The target was the gamma subunit of sarcosine oxidase from Ectothiorhodospiraceae, or possibly one domain of it: MNRLSPAHDILPRERFDWGEVRGMAVPLKAPQRPATWVADLSPLTRVLVKGGDAAGWLAARGLPVPEDWFVCRDLAELGDDVFMARTGSGEFLLHDGPGGALAERLGPLPEGLENGTRVLARDDQEVALGGEHAAMLMAEFCALDLSTTGDALLYTRVAGVGVWLRVEAGPVYRMGCEPSYGEFLFETLMHGVREMQGEVIGFSDFYTIREDPK

The starting design was a minibinder of 72 residues: MRVEVERARVYSGYLTIRIRVGDRIYFARIRRDGDRPIFEILDFRLRAFVDVDEDALEVFRRYFEEFKEELD

Folding the sequences together gives this model.
């Protein structure tokens, strides 16, 4: 099944290598590595688990059930860039990595309620912003002080759009929003990055930078 | 004032439209409620939801009618 990013129409074409990740066409490689950058990570997949027995659903699949709310937990034993966070008493966000290890563990998702639990694929626009001027740009786009977030999963506004937001080492500002706002969010961040002499990077570039962050 | 439509797209049950009016750029997200559109409009400079004038609204309504059958 062919998937399109919410930002598909504004992603750069000229001199970028394009390909498919998890069935979605996106830029894979930019012509150079910019000092300040923004990446479309929408090809990654996410699952929301919600309901009275959400914890049981996770446990039955050998997944952890975090006690703390709004704290990211890396699931490195499953795969690179796999993490989860509890977002309520019976609500969990699961974030898969580029290898699809979580999708393999979960198999087909149930179509309806399963013991009072609903499991939904999330087709978020996902974006990462990083590099030399990233913190300054995020200070312009987000009202929260992002310098002391620890492992938090934040629900806030970036450029006026509601997002979940994780600050990672670098810093790297990873966020996702409801897909119908994805083009607006991505374009706004892209323009800010370009004002700092930065550029869009590809999906593969993002993971290369993660391995060699300098 | 001239309203220039720069992009229009149906994505995931929504119609999204980017327009330019002079030096202002707007992004509209439009969903269908029966025969009626529900608009949410963002201003790129303000980074906020805004109201727009009737010239822009008329353009959004025209595009809604054109794409209505693709919305649910």
């Amino acid at each position: 099944m062919n998937r399109l990013s919410p930002a598909h129409d504004i992603l750069p074409r000229e001199r970028f290598d394009w390909g498919e990740v998890r069935g979605m066409a996106v830029p894979l490689k930019a012509p150079q590595r910019p000092a300040t950058w923004v990446a479309d990570l929408s090809p990654l997949t996410r699952v929301l688990v919600k309901g009275g027995d959400a914890a049981g659903w996770l446990a039955a699949r050998g997944l952890p059930v975090p006690e703390d709310w709004f704290v990211c937990r890396d699931l490195a034993e499953l795969g690179d860039d796999v993490f989860m966070a509890r977002t309520g008493s019976g609500e969990f966000l699961l974030h898969d990595g580029p290898g699809g290890a979580l999708a393999e563990r979960l198999g087909p998702l149930p179509e309806g309620l399963e013991n009072g639990t609903r499991v939904l694929a999330r087709d978020d626009q996902e974006v990462a912003l990083g590099g030399e001027h990233a913190a300054m740009l995020m200070a312009e786009f987000c009202a929260l002080d992002l310098s002391t977030t620890g492992d938090a999963l934040l629900y806030t506004r970036v450029a006026g759009v509601g997002v979940w937001l994780r600050v990672e080492a670098g810093p790297v500002y990873r966020m996702g929003c409801e897909p119908s706002y994805g083009e607006f969010l991505f374009e706004t961040l892209m323009h800010g990055v370009r004002e700092m002499q930065g550029e869009v990077i590809g999906f593969s570039d993002f993971y290369t930078i993660r391995e060699d962050p300098k | 004032m001239r309203v220039e439509v720069e992009r229009a797209r149906v994505y995931s049950g929504y119609l999204t439209i980017r327009i330019r009016v002079g030096d202002r750029i707007y992004f509209a997200r439009i969903r269908r409620d029966g025969d009626r559109p529900i608009f949410e409009i963002l201003d790129f400079r303000l980074r906020a939801f805004v109201d727009v004038d009737e010239d822009a609204l008329e353009v959004f309504r025209r595009y809604f009618e054109e794409f209505k059958e693709e919305l649910d």

The site centred on a target helix running through Ser180, Tyr181, Glu183, Phe184 and Glu187, with Glu178 in the loop just before it. Nearby lay the target's N-terminal stretch, from Leu4 to Ile10, and a patch around Phe141 and Ala159. The binder met this mixture of acidic and aromatic side chains mainly with its strands.

All structures and outcomes here were computed, by predicting each complex and scoring its interface, and none was confirmed at the bench. Each mutant was compared with its parent, meaning the best design up to that point.

The first mutant changed the binder's arginine 29 to tyrosine. From the third strand, Arg29 had formed a salt bridge with target Glu178, and had both hydrogen-bonded to and rested against Ser180 and Tyr181. Predicted affinity fell sharply. The mutant could not be placed on the target with confidence, perhaps because a rigid, neutral ring could not replace a flexible cation beside Glu178.

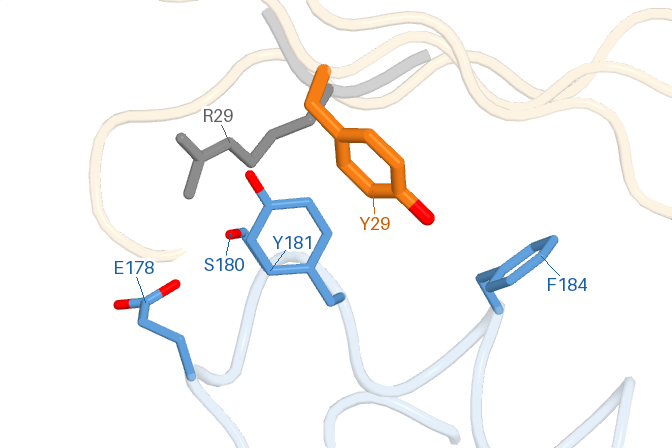
Binder arginine 29 to tyrosine, with the old side chain in gray, the new one in orange, and target Glu178, Ser180, Tyr181 and Phe184 in blue. In every panel, a dashed line is a polar contact in that particular model; some don't hold up in repeat predictions, and the text doesn't count them.

On the binder's fourth strand, the next edit took aspartate 43 to glutamate. Asp43 had only grazed target Phe184. This mutant scored far below the parent, and its position on the target was uncertain. The edit kept the charge and added just a methylene group, and so faint a contact did not explain the loss.

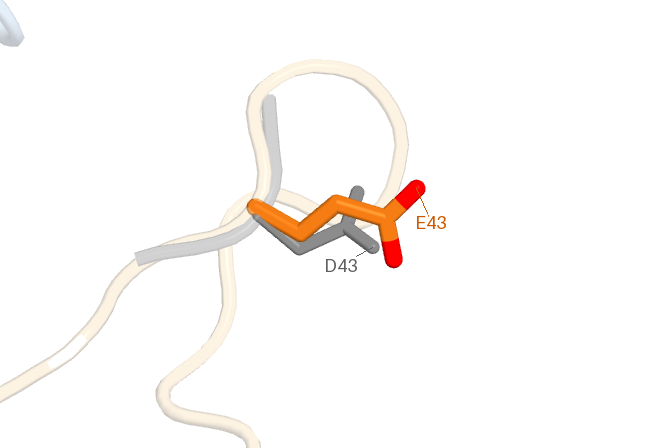
Binder aspartate 43 to glutamate, with no target residue near enough to draw.

Then came arginine 9 to histidine, on the binder's first strand. Arg9 had hydrogen-bonded to the backbone of target Ser5 and Pro6 and paired its charge with Asp9. The edit was expected to hurt badly. No reliable arrangement of the complex emerged. Histidine, shorter and mostly uncharged, probably lacked both the reach and the charge for those interactions.

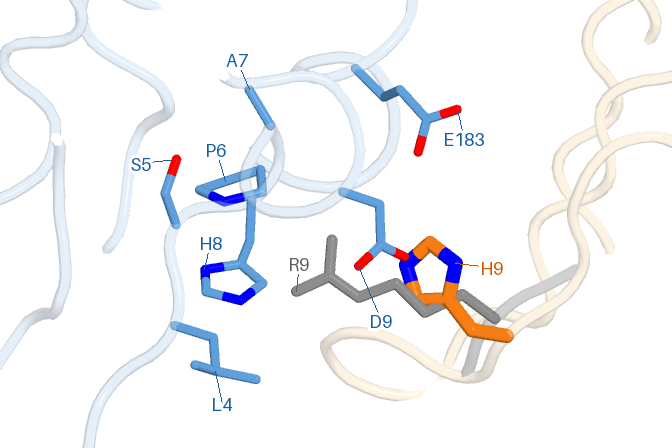
Binder arginine 9 to histidine, overlaid on the parent's pose beside target Leu4 through Asp9 and Glu183.

Another mutant changed phenylalanine 49 to tryptophan, where the binder's fifth strand had leaned on target Tyr181. Predicted affinity dropped steeply, and the model gave no dependable picture of the new contacts. One plausible reading was that the space beside Tyr181 suited a single ring and could not take the larger indole.

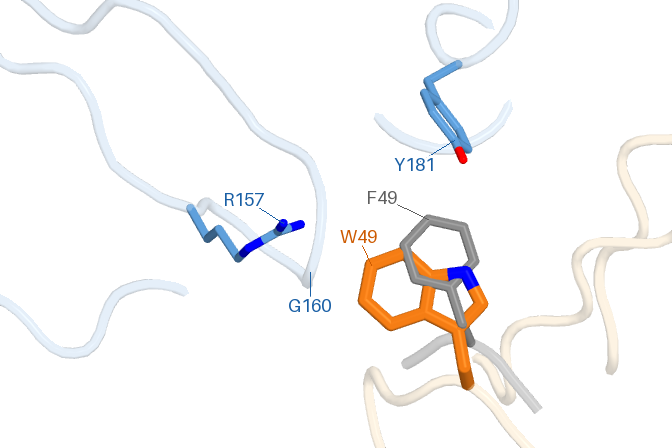
Binder phenylalanine 49 to tryptophan, near target Arg157, Gly160 and Tyr181.

Back on the binder's first strand, arginine 9 to glutamate replaced the side chain that had engaged target Asp9 and the backbone of Ser5 and Pro6. The mutant scored far below the parent, with no convincing placement. A carboxylate could not donate those hydrogen bonds, and it would likely have repelled the target's aspartate.

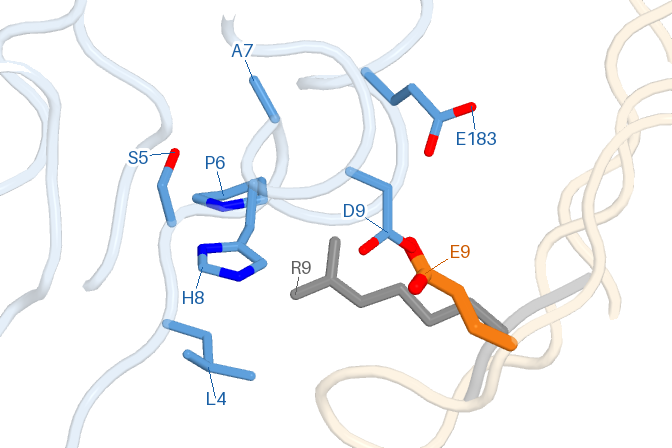
Binder arginine 9 to glutamate, overlaid on the parent's pose beside target Leu4 through Asp9 and Glu183.

Next was tyrosine 14 to phenylalanine, on the binder's second strand, where the ring had lain against target Ser180. Predicted affinity was essentially unchanged, and the parent was retained. Phe14 made the same contact, while binder Arg7 picked up packing against target Asp9. The hydroxyl therefore seemed to contribute little.

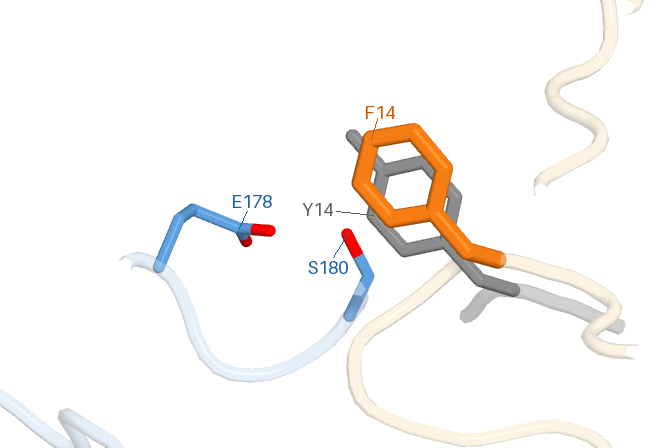
Binder tyrosine 14 to phenylalanine, beside target Glu178 and Ser180.

The following mutant took the binder's arginine 29 to glutamine, at the position that had bridged to target Glu178 and hydrogen-bonded to Ser180 and Tyr181. This was expected to hurt a great deal, and the modelled complex was unreliable. Glutamine, like tyrosine, could offer hydrogen bonds but no positive charge, which suggested that polarity alone was not enough here.

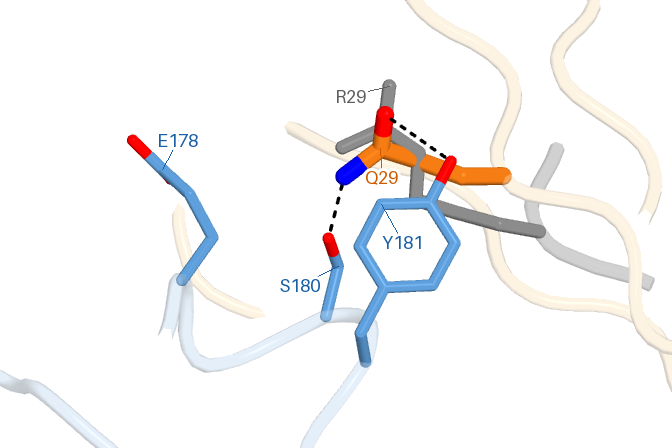
Binder arginine 29 to glutamine, with target Glu178, Ser180 and Tyr181.

Glutamate 40 to leucine altered a residue on the binder's fourth strand that had hydrogen-bonded to target Tyr181. Predicted affinity fell a long way. No trustworthy structure was available to inspect, but the position may have needed an acidic, or at least polar, group near that tyrosine, and leucine offered only hydrocarbon.

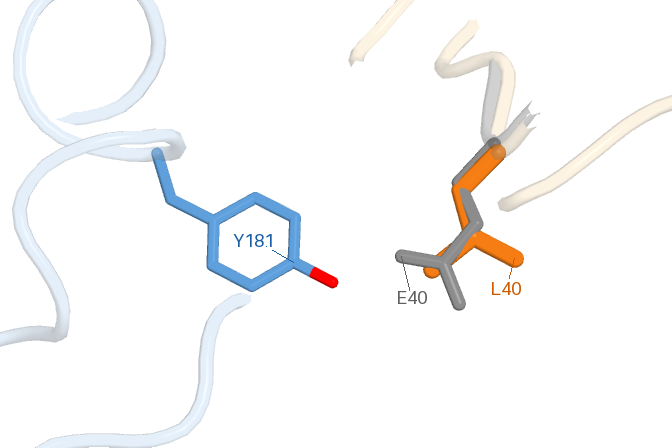
Binder glutamate 40 to leucine, beside target Tyr181.

In the binder's helix, an edit changed phenylalanine 60 to leucine. Phe60 had made no consistent contact with the target. The mutant scored above the parent and took its place, so Leu60 was carried forward. The leucine made no consistent contact either, leaving the gain unexplained by the interface. An indirect effect on how the helix supported the strands was one possibility.

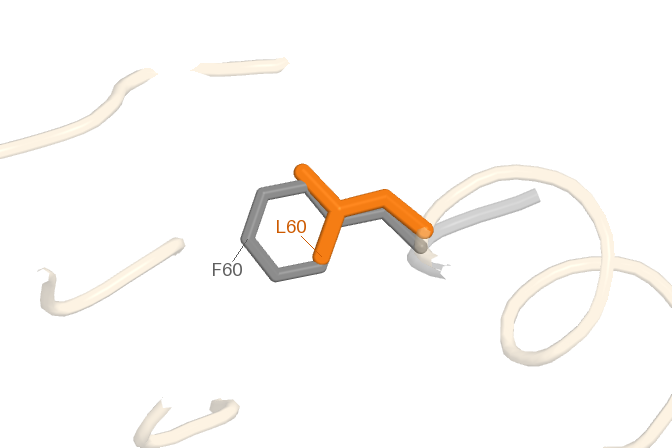
Binder phenylalanine 60 to leucine, with no target residue close enough to show.

On that parent came leucine 42 to tyrosine. Leu42, on the binder's fourth strand, had nestled against target Tyr181 and Phe184. Predicted affinity fell heavily, and the binder's placement became doubtful. A large ring with a polar tip probably fitted poorly where the compact leucine had met those aromatic side chains.

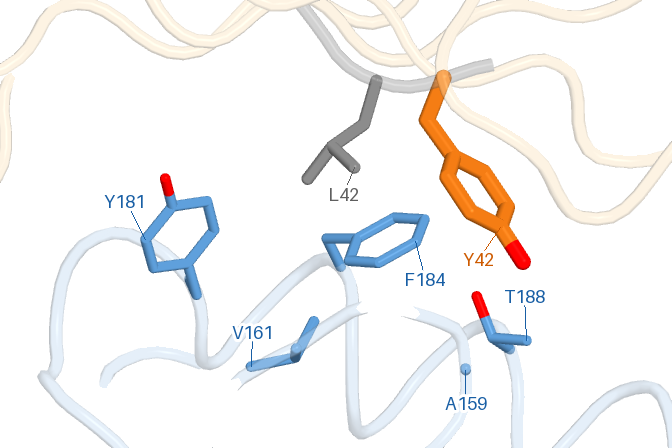
Binder leucine 42 to tyrosine, among target Ala159, Val161, Tyr181, Phe184 and Thr188.

The next mutant changed tyrosine 11 to tryptophan on the binder's first strand. Tyr11 had hydrogen-bonded to the backbone of target Leu4 and lain along Ser5 and Pro6. The edit was expected to hurt severely, and it yielded no credible bound structure. Tryptophan removed the hydroxyl and widened the ring, and either change might have spoiled the fit to that loop.

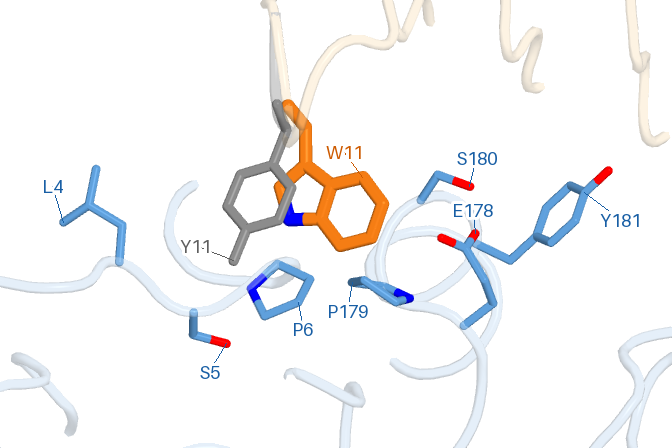
Binder tyrosine 11 to tryptophan, overlaid on the parent's pose near target Leu4 through Pro6 and Glu178 through Tyr181.

In a binder loop, phenylalanine 44 to leucine replaced a ring that had rested on target Phe184 and Glu187. This mutant scored far below the parent. Leu44 still touched both residues, but contacts shifted elsewhere. Binder Arg7 traded its salt bridge with target Glu187 for one with Asp9, and binder Thr16 met target Ser180. The binder's Arg9 and Tyr11 lost their hydrogen bonds to the backbone of target Pro6 and Leu4, respectively. The ring may thus have helped seat the whole binder.

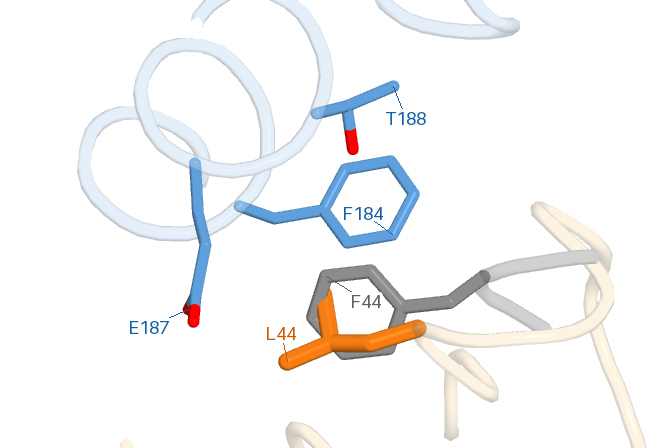
Binder phenylalanine 44 to leucine, with target Phe184, Glu187 and Thr188.

Leucine 42 to methionine followed, again at the binder's contact with target Tyr181 and Phe184. There was a large fall in predicted affinity. Met42 reached the same rings, but binder Arg47 lost touch with target Ala159, and binder Arg7 gave up its salt bridge to target Glu187 while settling against Asp9. Taken with the tyrosine mutant, this suggested that leucine's short, branched shape mattered beyond its hydrophobicity.

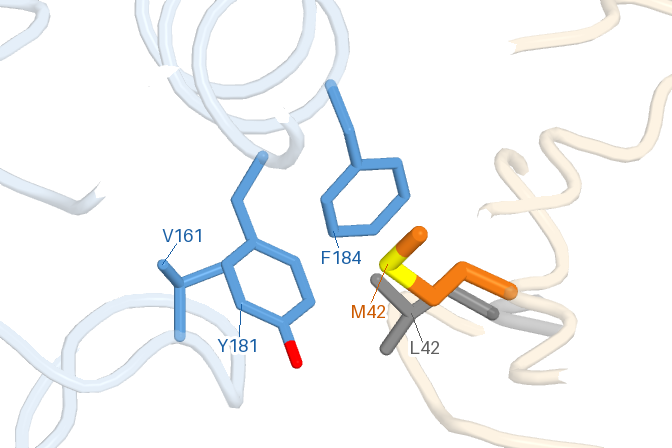
Binder leucine 42 to methionine, near target Val161, Tyr181 and Phe184.

On the binder's second strand, an edit took arginine 18 to tryptophan. Arg18 had formed a salt bridge with target Glu187. Predicted affinity rose, and this mutant became the parent, carrying Trp18 along with Leu60. The indole hydrogen-bonded to target Glu183 and spread across Glu183, Phe184 and Glu187. Binder Phe44 also gained contact with target Thr188 and His191, while binder Phe27 no longer touched Glu183. Broader coverage of the helix, with a hydrogen bond from the ring, apparently outweighed the lost ion pair.

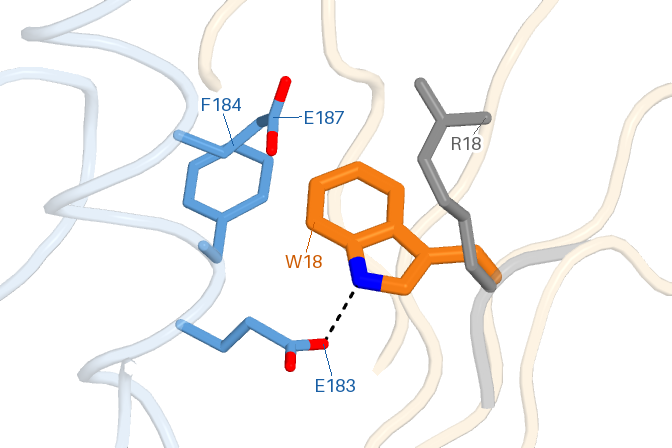
Binder arginine 18 to tryptophan, beside target Glu183, Phe184 and Glu187.

Then came glutamate 40 to aspartate, at the binder residue that had hydrogen-bonded to target Tyr181. The edit was expected to help, and Asp40 joined the parent. It sat against Tyr181 without the hydrogen bond, so that bond appeared dispensable. Since leucine had fared so poorly here, the likelier preference was for a carboxylate, with the shorter side chain perhaps fitting more easily.

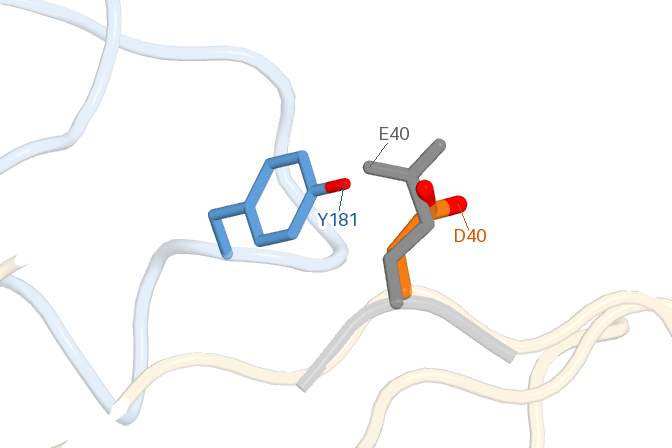
Binder glutamate 40 to aspartate, next to target Tyr181.

Another mutant changed the binder's arginine 9 to threonine. In this parent, Arg9 had hydrogen-bonded to the backbone of target Ser5 and Pro6, pressed against Asp9, and formed salt bridges with Asp9 and Glu183. Predicted affinity fell sharply. Thr9 merely brushed target Asp9. As with histidine and glutamate, the replacement probably lacked the length and positive charge needed to span this acidic patch.

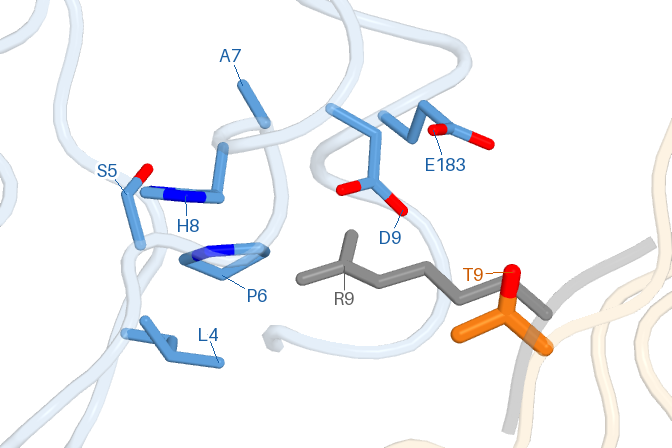
Binder arginine 9 to threonine, with target Leu4 through Asp9 and Glu183.

Aspartate 53 to serine altered a binder loop residue that had no lasting contact with the target. The mutant scored about level with the parent and was not kept. Ser53 also stayed off the interface, which presumably made the lost charge unimportant.

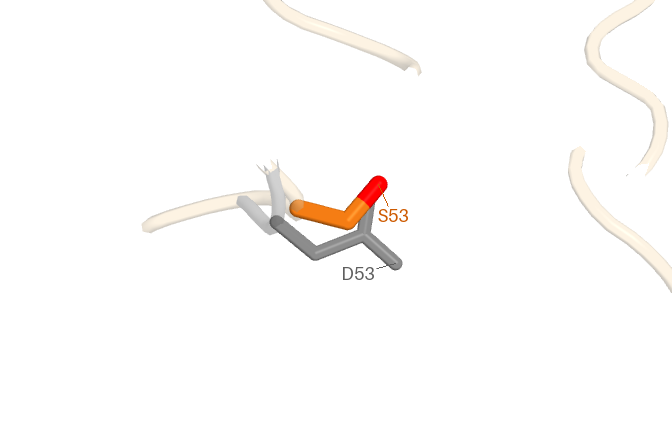
Binder aspartate 53 to serine, with no target residue within drawing range.

At the binder's C-terminus, an edit took aspartate 72 to serine. Asp72 had not engaged the target in any sustained way. Predicted affinity held roughly steady, and the parent stayed. Ser72 found no regular partner on the target either, so this end of the chain seemed to matter little.

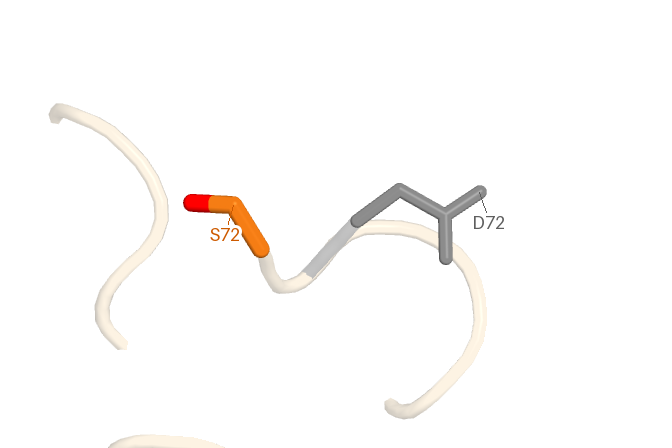
Binder aspartate 72 to serine, with no target residue near enough to appear.

The best design overall therefore combined phenylalanine 60 to leucine, arginine 18 to tryptophan and glutamate 40 to aspartate. It scored far above the starting design, and its interface was predicted with confidence.

Its sequence was: MRVEVERARVYSGYLTIWIRVGDRIYFARIRRDGDRPIFDILDFRLRAFVDVDEDALEVLRRYFEEFKEELD

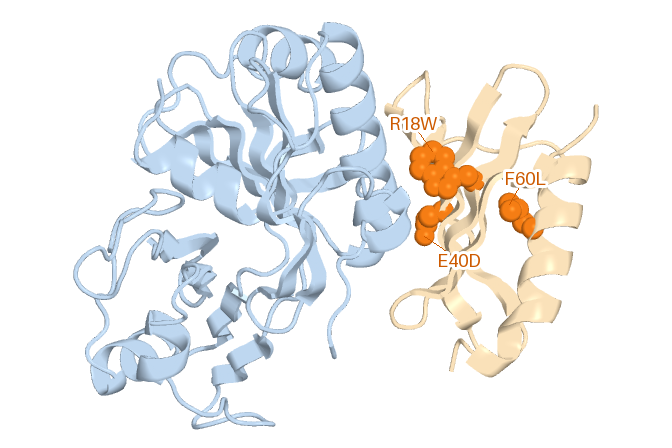
The whole final complex, with the target in pale blue, the binder in pale orange, and the changed binder side chains Trp18, Asp40 and Leu60 as orange spheres.

So what did this target want from a binder? The predictions favored long, positive side chains where charge pairing and hydrogen bonding came together: binder Arg9 at target Asp9, Glu183 and the N-terminal backbone, and binder Arg29 at target Glu178 and Ser180. They also favored binder Tyr11 along the target's Leu4 to Pro6 loop. An acidic neighbour did not always call for arginine, though. At binder position 18, the preference was for a broad ring that could cover target Glu183, Phe184 and Glu187 while donating a hydrogen bond.

Around target Tyr181 and Phe184, the predictions favored particular shapes on the binder: a branched leucine at 42, phenyl rings at 44 and 49, and a short acid at 40. Binder Arg7, Phe27 and Arg47 also lined the interface but were never edited. Elsewhere on the binder, position 14 accepted tyrosine or phenylalanine, positions 53 and 72 tolerated serine, and leucine was preferred at 60 despite lying off the interface.

The binder edits to avoid, by these predictions, were replacing Arg9 or Arg29, enlarging the rings at 11 or 49, shrinking Phe44, reshaping Leu42 and making position 40 hydrophobic. Even lengthening Asp43 at the fringe of the site was expected to be very costly, so chemical similarity alone was a poor guide to what this interface would accept.